# Side-chain swaps in a nanobody against a YCII-related protein

A lysine on one strand of the target sits among glutamate, isoleucine and arginine neighbours, facing the nanobody's CDR3 loop. The target is a YCII-related domain-containing protein from Gammaproteobacteria, and the binder is a 125-residue VHH.

Target sequence: MAEFAPSIDKLSEKVFLVLAYDDDSNRSVRESHLDEHLEFIEMNYQRYLTCGPLRLPEERKIIGSFFMVCAENEEVLNEFLKQDPYFKNELYEKIRILNATPAAGSWMGGVIWNNAEEIRPNAS

Starting binder sequence: EVQLLESGGGLVQPGGSLRLSCAASGRTSIIKAMGWFRQAPGKGREFVATIYMKDGATYYGDSVKGRFTISRDNSKNTAYLQMNSLRAEDTAVYYCAATDGYPRHVDKQELYDYWGQGTQVTVSS

Numbering is sequential along each chain and follows no antibody scheme. The lysine is target K94, on the strand E93 to I97, which binder residues T99, D100, Y102, R104, L111 and D113 contact at the start. All structures and binding changes here are computed, not measured in the lab. Each mutant is compared with the parent sequence, meaning the best design so far.

## D100E/R104K

Problem: Does D100E/R104K leave the binder's affinity intact?

Solution: No, predicted affinity drops sharply. In the parent's CDR3, D100 forms a salt bridge with target R96, and R104 forms one with target E90. Both swaps keep the charge but alter reach or shape, and the mutant has no reliable pose. This pair alone cannot show which swap is responsible.

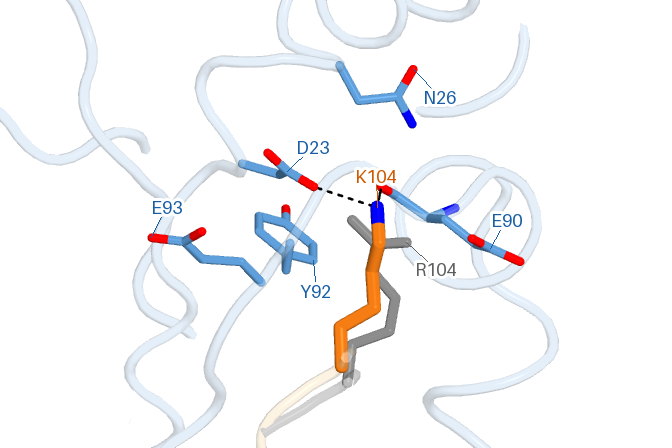
R104K near target D23, E90 and E93, with the old side chain gray, the new one orange and target residues blue. Dashes in these pictures mark polar contacts in a single prediction; a bond that most other predictions lack is treated as absent in the text.

## D100W

Problem: Determine whether binding rises after D100W.

Solution: No, it is predicted to fall steeply. Binder D100 lies against target R96 and pairs with its charge, whereas the mutant cannot be placed with confidence. Tryptophan can stack on arginine, but here that apparently cannot replace a small, negative side chain.

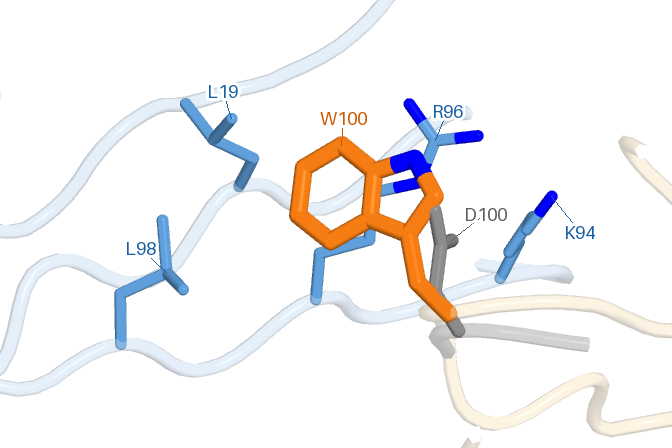
D100W beside target K94 and R96.

## G101L/P103K

Problem: True or false: G101L/P103K would boost affinity for the target.

Solution: False; predicted affinity goes far down. Both CDR3 residues only graze the target strand in the parent, and the mutant finds no dependable pose. Leucine may crowd the strand, or lysine may repel target K94.

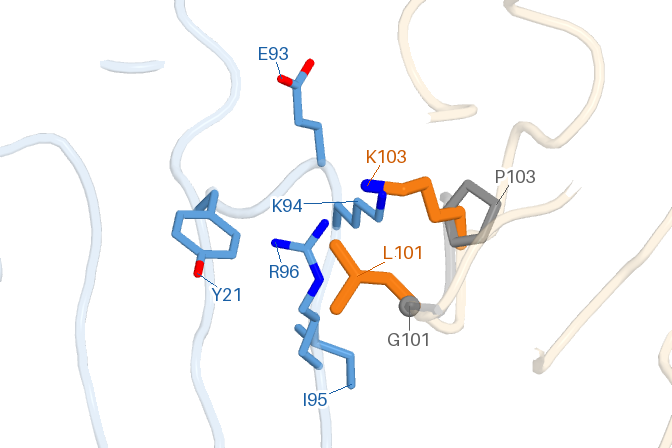
G101L/P103K laid onto the parent's pose, along target E93 to R96.

## G101P/Y102F

Problem: Is G101P/Y102F worth making?

Solution: Probably not; binding is predicted to fall greatly. Binder Y102 hydrogen-bonds to target E74, rests on I97 and pairs backbones with I95. Phenylalanine lacks the hydroxyl, while proline restricts the neighbouring backbone. Either could explain why the mutant's placement is uncertain.

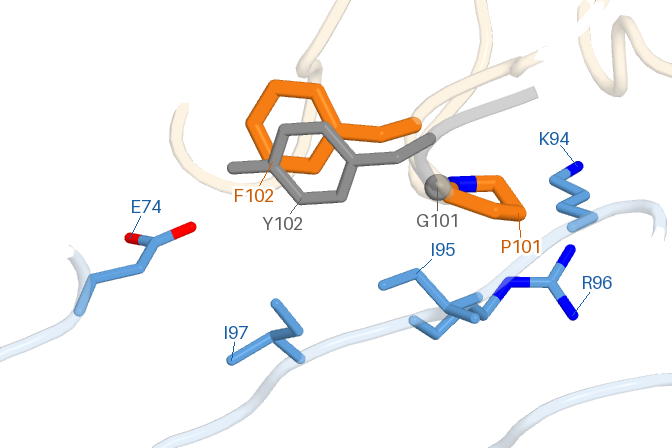
G101P/Y102F laid onto the parent's pose, near target E74, I95 and I97.

## G101V

Problem: At your best estimate, does G101V strengthen, weaken or preserve binding?

Solution: It weakens binding severely, by this prediction, and no clear pose emerges. Binder G101 only brushes target K94, I95 and R96. Its value may lie in taking little space, or in allowing a backbone shape that branched valine resists.

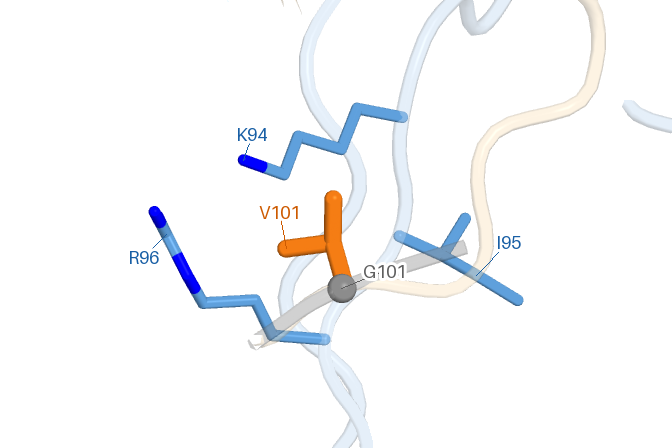
G101V laid onto the parent's pose, beside target K94, I95 and R96.

## K54I

Problem: Does affinity survive K54I intact?

Solution: No, predicted affinity drops. K54, in the binder's CDR2, makes only glancing contact with target E74, and the mutant has no trustworthy pose. Direct contacts explain little, though isoleucine may forfeit a longer-range attraction to the acidic helix.

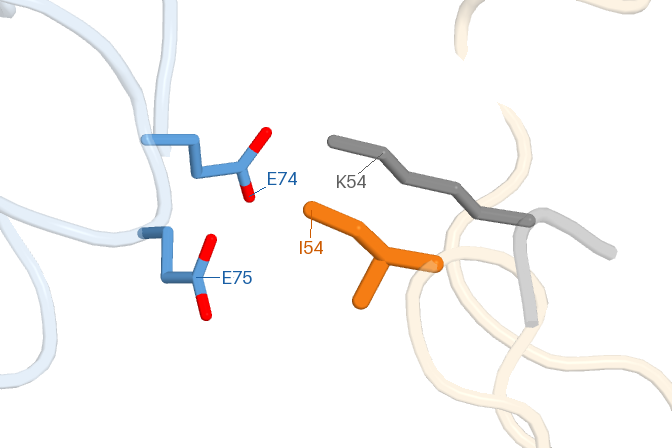
K54I near target E74 and E75.

## P103V

Problem: Determine whether P103V raises binding.

Solution: Yes, predicted binding rises. Binder P103 hardly reaches target E93 and K94, but valine packs against K94, and binder D100 gains a salt bridge to that lysine. Valine plausibly suits the lysine's hydrocarbon stem and the extended backbone beside a strand. This mutant becomes the parent sequence.

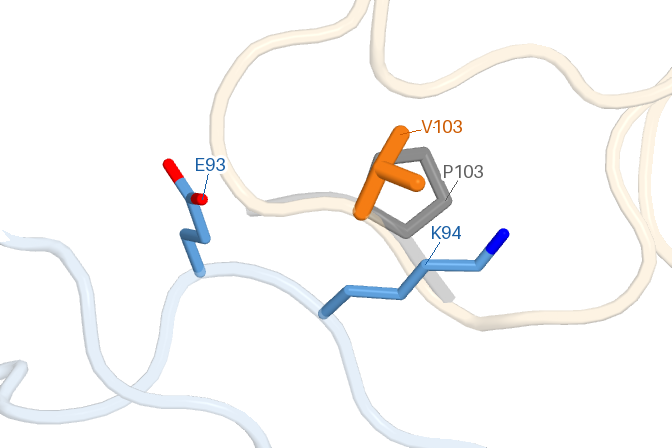
P103V beside target E93 and K94.

## L111R

Problem: True or false: L111R would increase affinity.

Solution: False; computed affinity falls a long way. L111, in CDR3, nestles against target E93 and makes a backbone hydrogen bond to K94. Arginine might seem a match for E93, yet the mutant has no convincing pose, suggesting that compact, nonpolar packing matters more here.

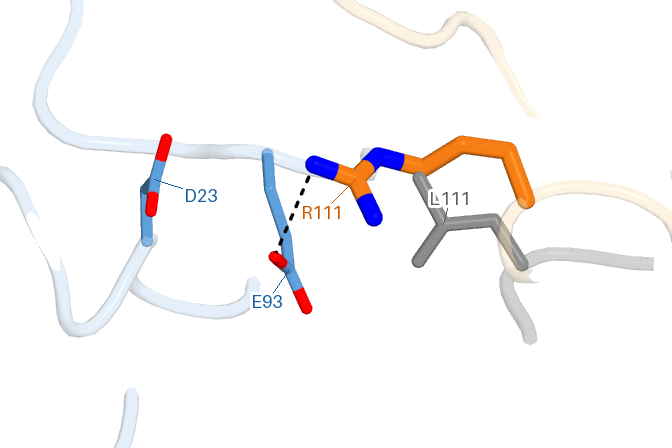
L111R near target D23 and E93.

## R104K

Problem: Consider R104K on its own. Is it worth it?

Solution: Probably, yes. A gain in binding is predicted. Lysine keeps arginine's packing on target E90 and E93 and its backbone pairing with E93. It trades the E90 salt bridge for one with target D23 and hydrogen-bonds to the E90 backbone, so its smaller charged tip seems to fit this acidic patch better.

R104K is carried forward. The result casts suspicion on D100E in the earlier pair, although the parent differed then.

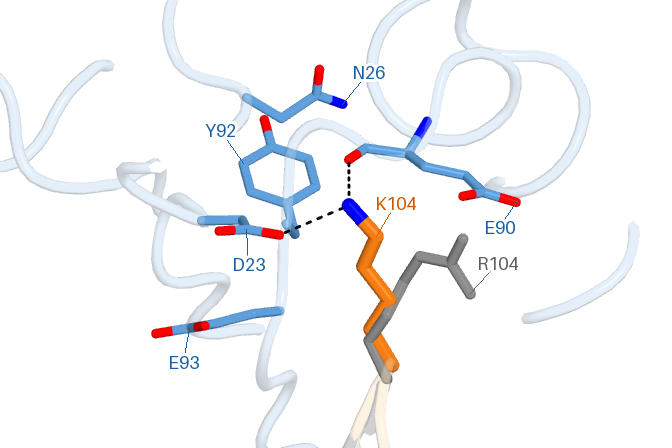
R104K among target D23, E90 and E93.

## Y102W

Problem: Estimate whether Y102W strengthens, weakens or preserves binding.

Solution: It roughly preserves binding, by this prediction. Tryptophan keeps the backbone pairing with target I95 and packs there instead of on I97, but loses the hydrogen bond to E74. The new packing may offset that loss. The parent retains Y102.

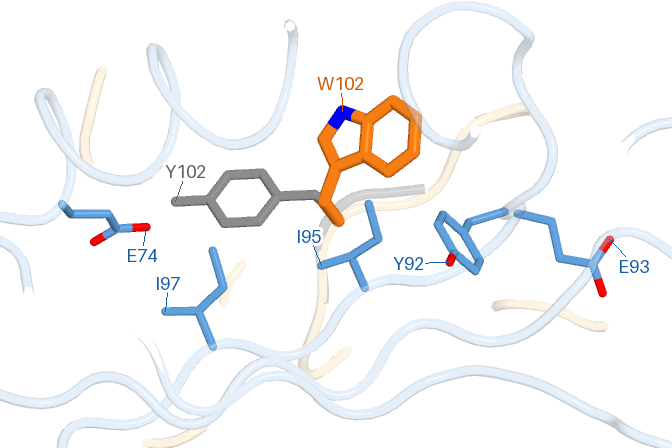
Y102W near target E74, I95 and I97.

## V103I/H105Y

Problem: Does V103I/H105Y leave affinity unchanged?

Solution: No, predicted affinity actually increases. Isoleucine packs against target K94 as valine did. Further along CDR3, H105 scarcely meets target D23, whereas tyrosine lies against it and forms a hydrogen bond. Salt bridges also appear from binder K32, in CDR1, to target E74 and from binder K104 to target E90. Tyrosine's reach and isoleucine's extra bulk may both help, but their effects are not separated. Both join the parent sequence.

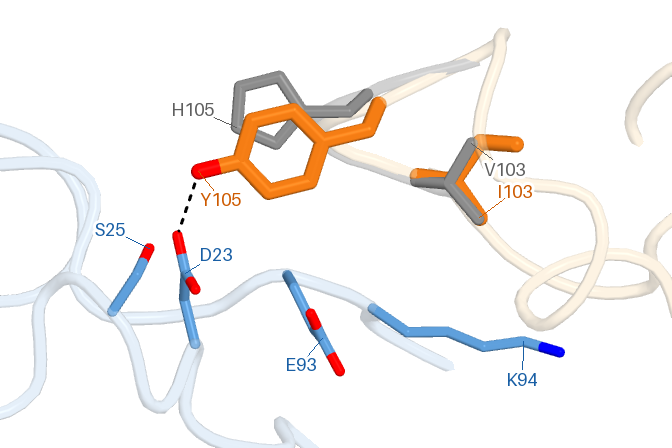
V103I/H105Y near target D23, E93 and K94.

## T99E/K108N

Problem: Determine whether binding rises after T99E/K108N.

Solution: No, predicted binding falls heavily. Binder T99 only skims target K94 in this parent, and glutamate adds salt bridges to K94 and R96. However, N108 loses the bridge that binder K108 makes to target E93, and binder D100 loses its bridge to K94. E99 may compete with D100, or K108 may be the greater loss. New salt bridges need not mean a net gain.

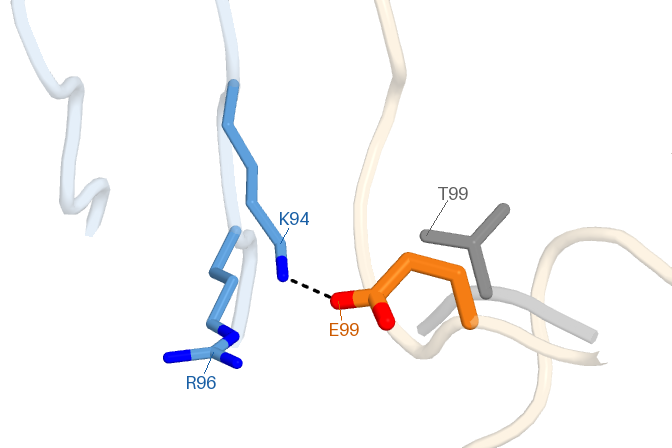
T99E beside target K94 and R96.

## K104E

Problem: True or false: K104E would boost affinity.

Solution: False; modelled affinity plunges, and no reliable pose remains. Binder K104 forms salt bridges with target D23 and E90. Glutamate would put a negative charge between those acids, making repulsion the likely cause.

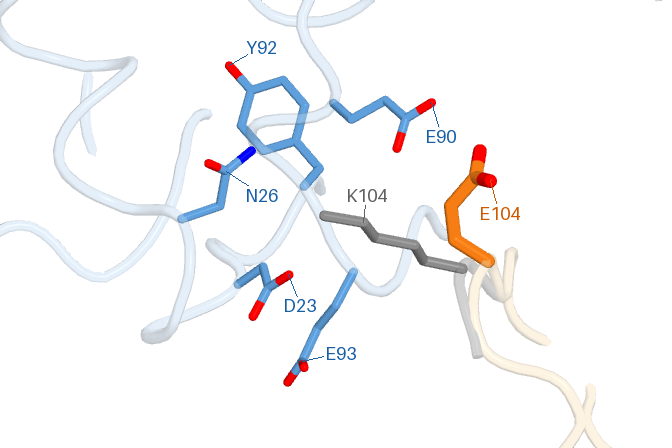
K104E laid onto the parent's pose, among target D23, E90 and E93.

## K104H

Problem: Would K104H be worthwhile?

Solution: Probably not; a large loss of binding is predicted. Histidine hydrogen-bonds to target E90 and keeps the packing and the backbone pairing with E93. Binder Y105 even gains contact with E93. Yet the salt bridges to D23 and E90 vanish, as does the one from binder K32 to target E74. A shorter, mostly neutral side chain seems a poor substitute for lysine.

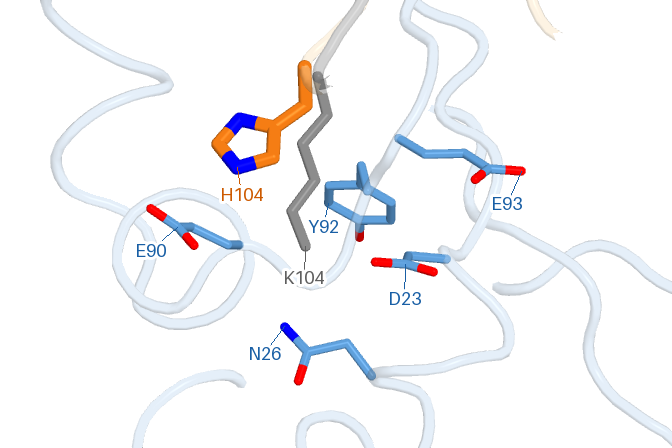
K104H among target D23, E90 and E93.

## D113Q

Problem: What is your best estimate for D113Q: stronger, weaker or preserved binding?

Solution: Weaker, by this prediction. The salt bridge from this CDR3 aspartate to target K94 becomes a hydrogen bond, and binder L111 loses its backbone bond to K94. The negative charge probably helps hold this end of the loop in place.

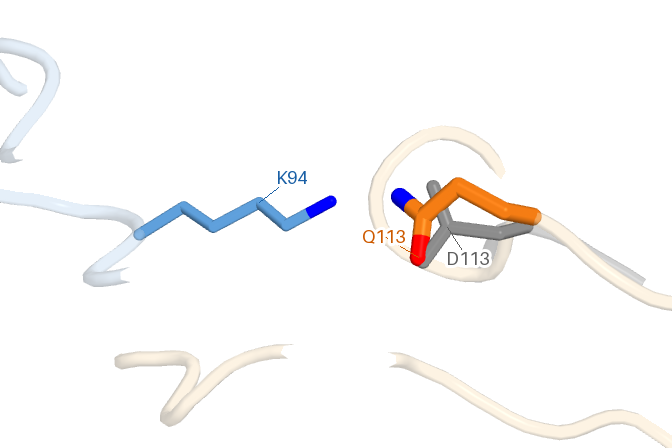
D113Q beside target K94.

## D100Y/K104N

Problem: Does D100Y/K104N leave affinity intact?

Solution: No, predicted affinity drops drastically, and the mutant's position is unresolved. Binder D100 pairs with target K94 and R96, and binder K104 with target D23 and E90. The swaps remove both charges, and either loss could account for the result.

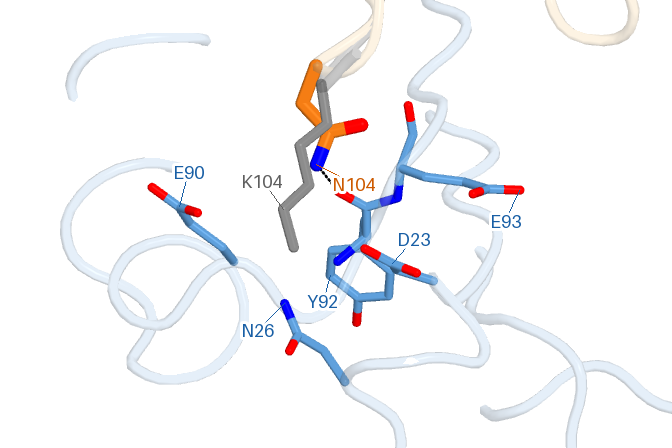
K104N among target D23, E90 and E93.

## I103P

Problem: Determine whether binding rises when I103P restores the starting residue.

Solution: No, it is predicted to fall sharply. Isoleucine's packing on target K94 gives way to faint contact, and binder D100 loses both its K94 salt bridge and its packing on R96. This mirrors P103V and suggests that a branched, nonpolar residue here also supports nearby contacts.

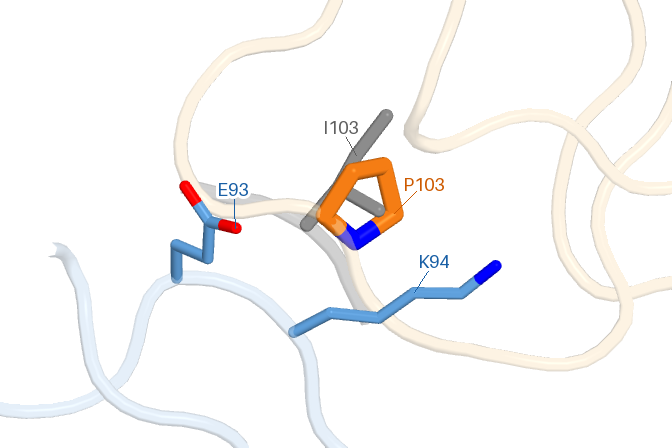
I103P beside target E93 and K94.

## Y102W with I103, K104 and Y105

Problem: True or false: Y102W would boost affinity in the current parent sequence.

Solution: False; predicted affinity stays about level. Tryptophan again gives up the contacts with target E74 and I97, packs against I95 and keeps the backbone pairing. Either ring appears acceptable, and Y102 stays.

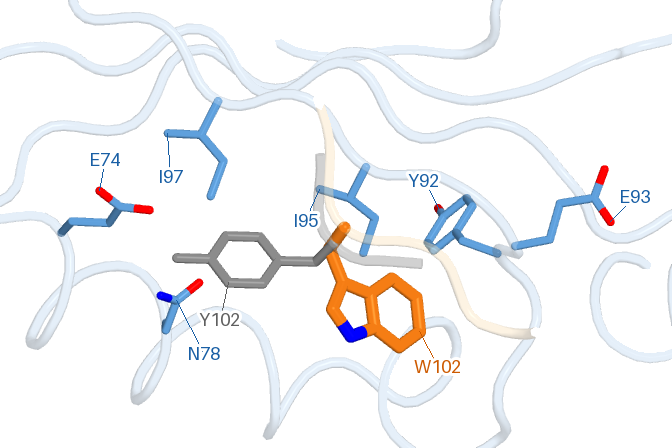
Y102W near target E74, N78, I95 and I97.

## What this target wants from a binder

The best design is P103I/R104K/H105Y relative to the start. It is predicted to bind far better than the starting design, with moderate confidence in the modelled interface.

Final binder sequence: EVQLLESGGGLVQPGGSLRLSCAASGRTSIIKAMGWFRQAPGKGREFVATIYMKDGATYYGDSVKGRFTISRDNSKNTAYLQMNSLRAEDTAVYYCAATDGYIKYVDKQELYDYWGQGTQVTVSS

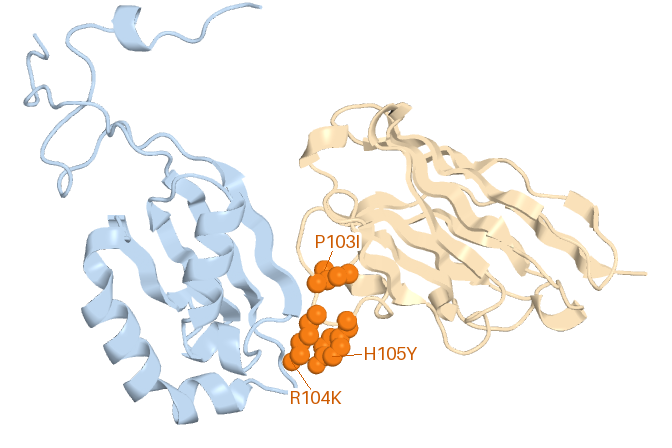
The final complex, with the target pale blue, the binder pale orange and side chains that differ from the start as orange spheres.

The predictions favor a CDR3 that pairs its backbone with target E93 and I95 and matches the charges around that strand. Binder aspartates at 100 and 113 meet target K94, with D100 also reaching R96. A positive residue at binder 104, with lysine preferred to arginine, suits target D23 and E90. Binder K32 and K108 add bridges to target E74 and E93, though neither is tested alone.

Around these charges, the predictions favor a binder with glycine at 101, tyrosine or tryptophan at 102, valine or isoleucine at 103, and leucine at 111. Tyrosine at 105 reaches target D23 and is favored in combination with I103.

They argue against tryptophan at binder 100, valine at 101, proline at 103, a neutral or negative residue at 104, arginine at 111, and removing the charge at 54 or 113. They also disfavor T99E/K108N, which adds salt bridges at the expense of existing ones.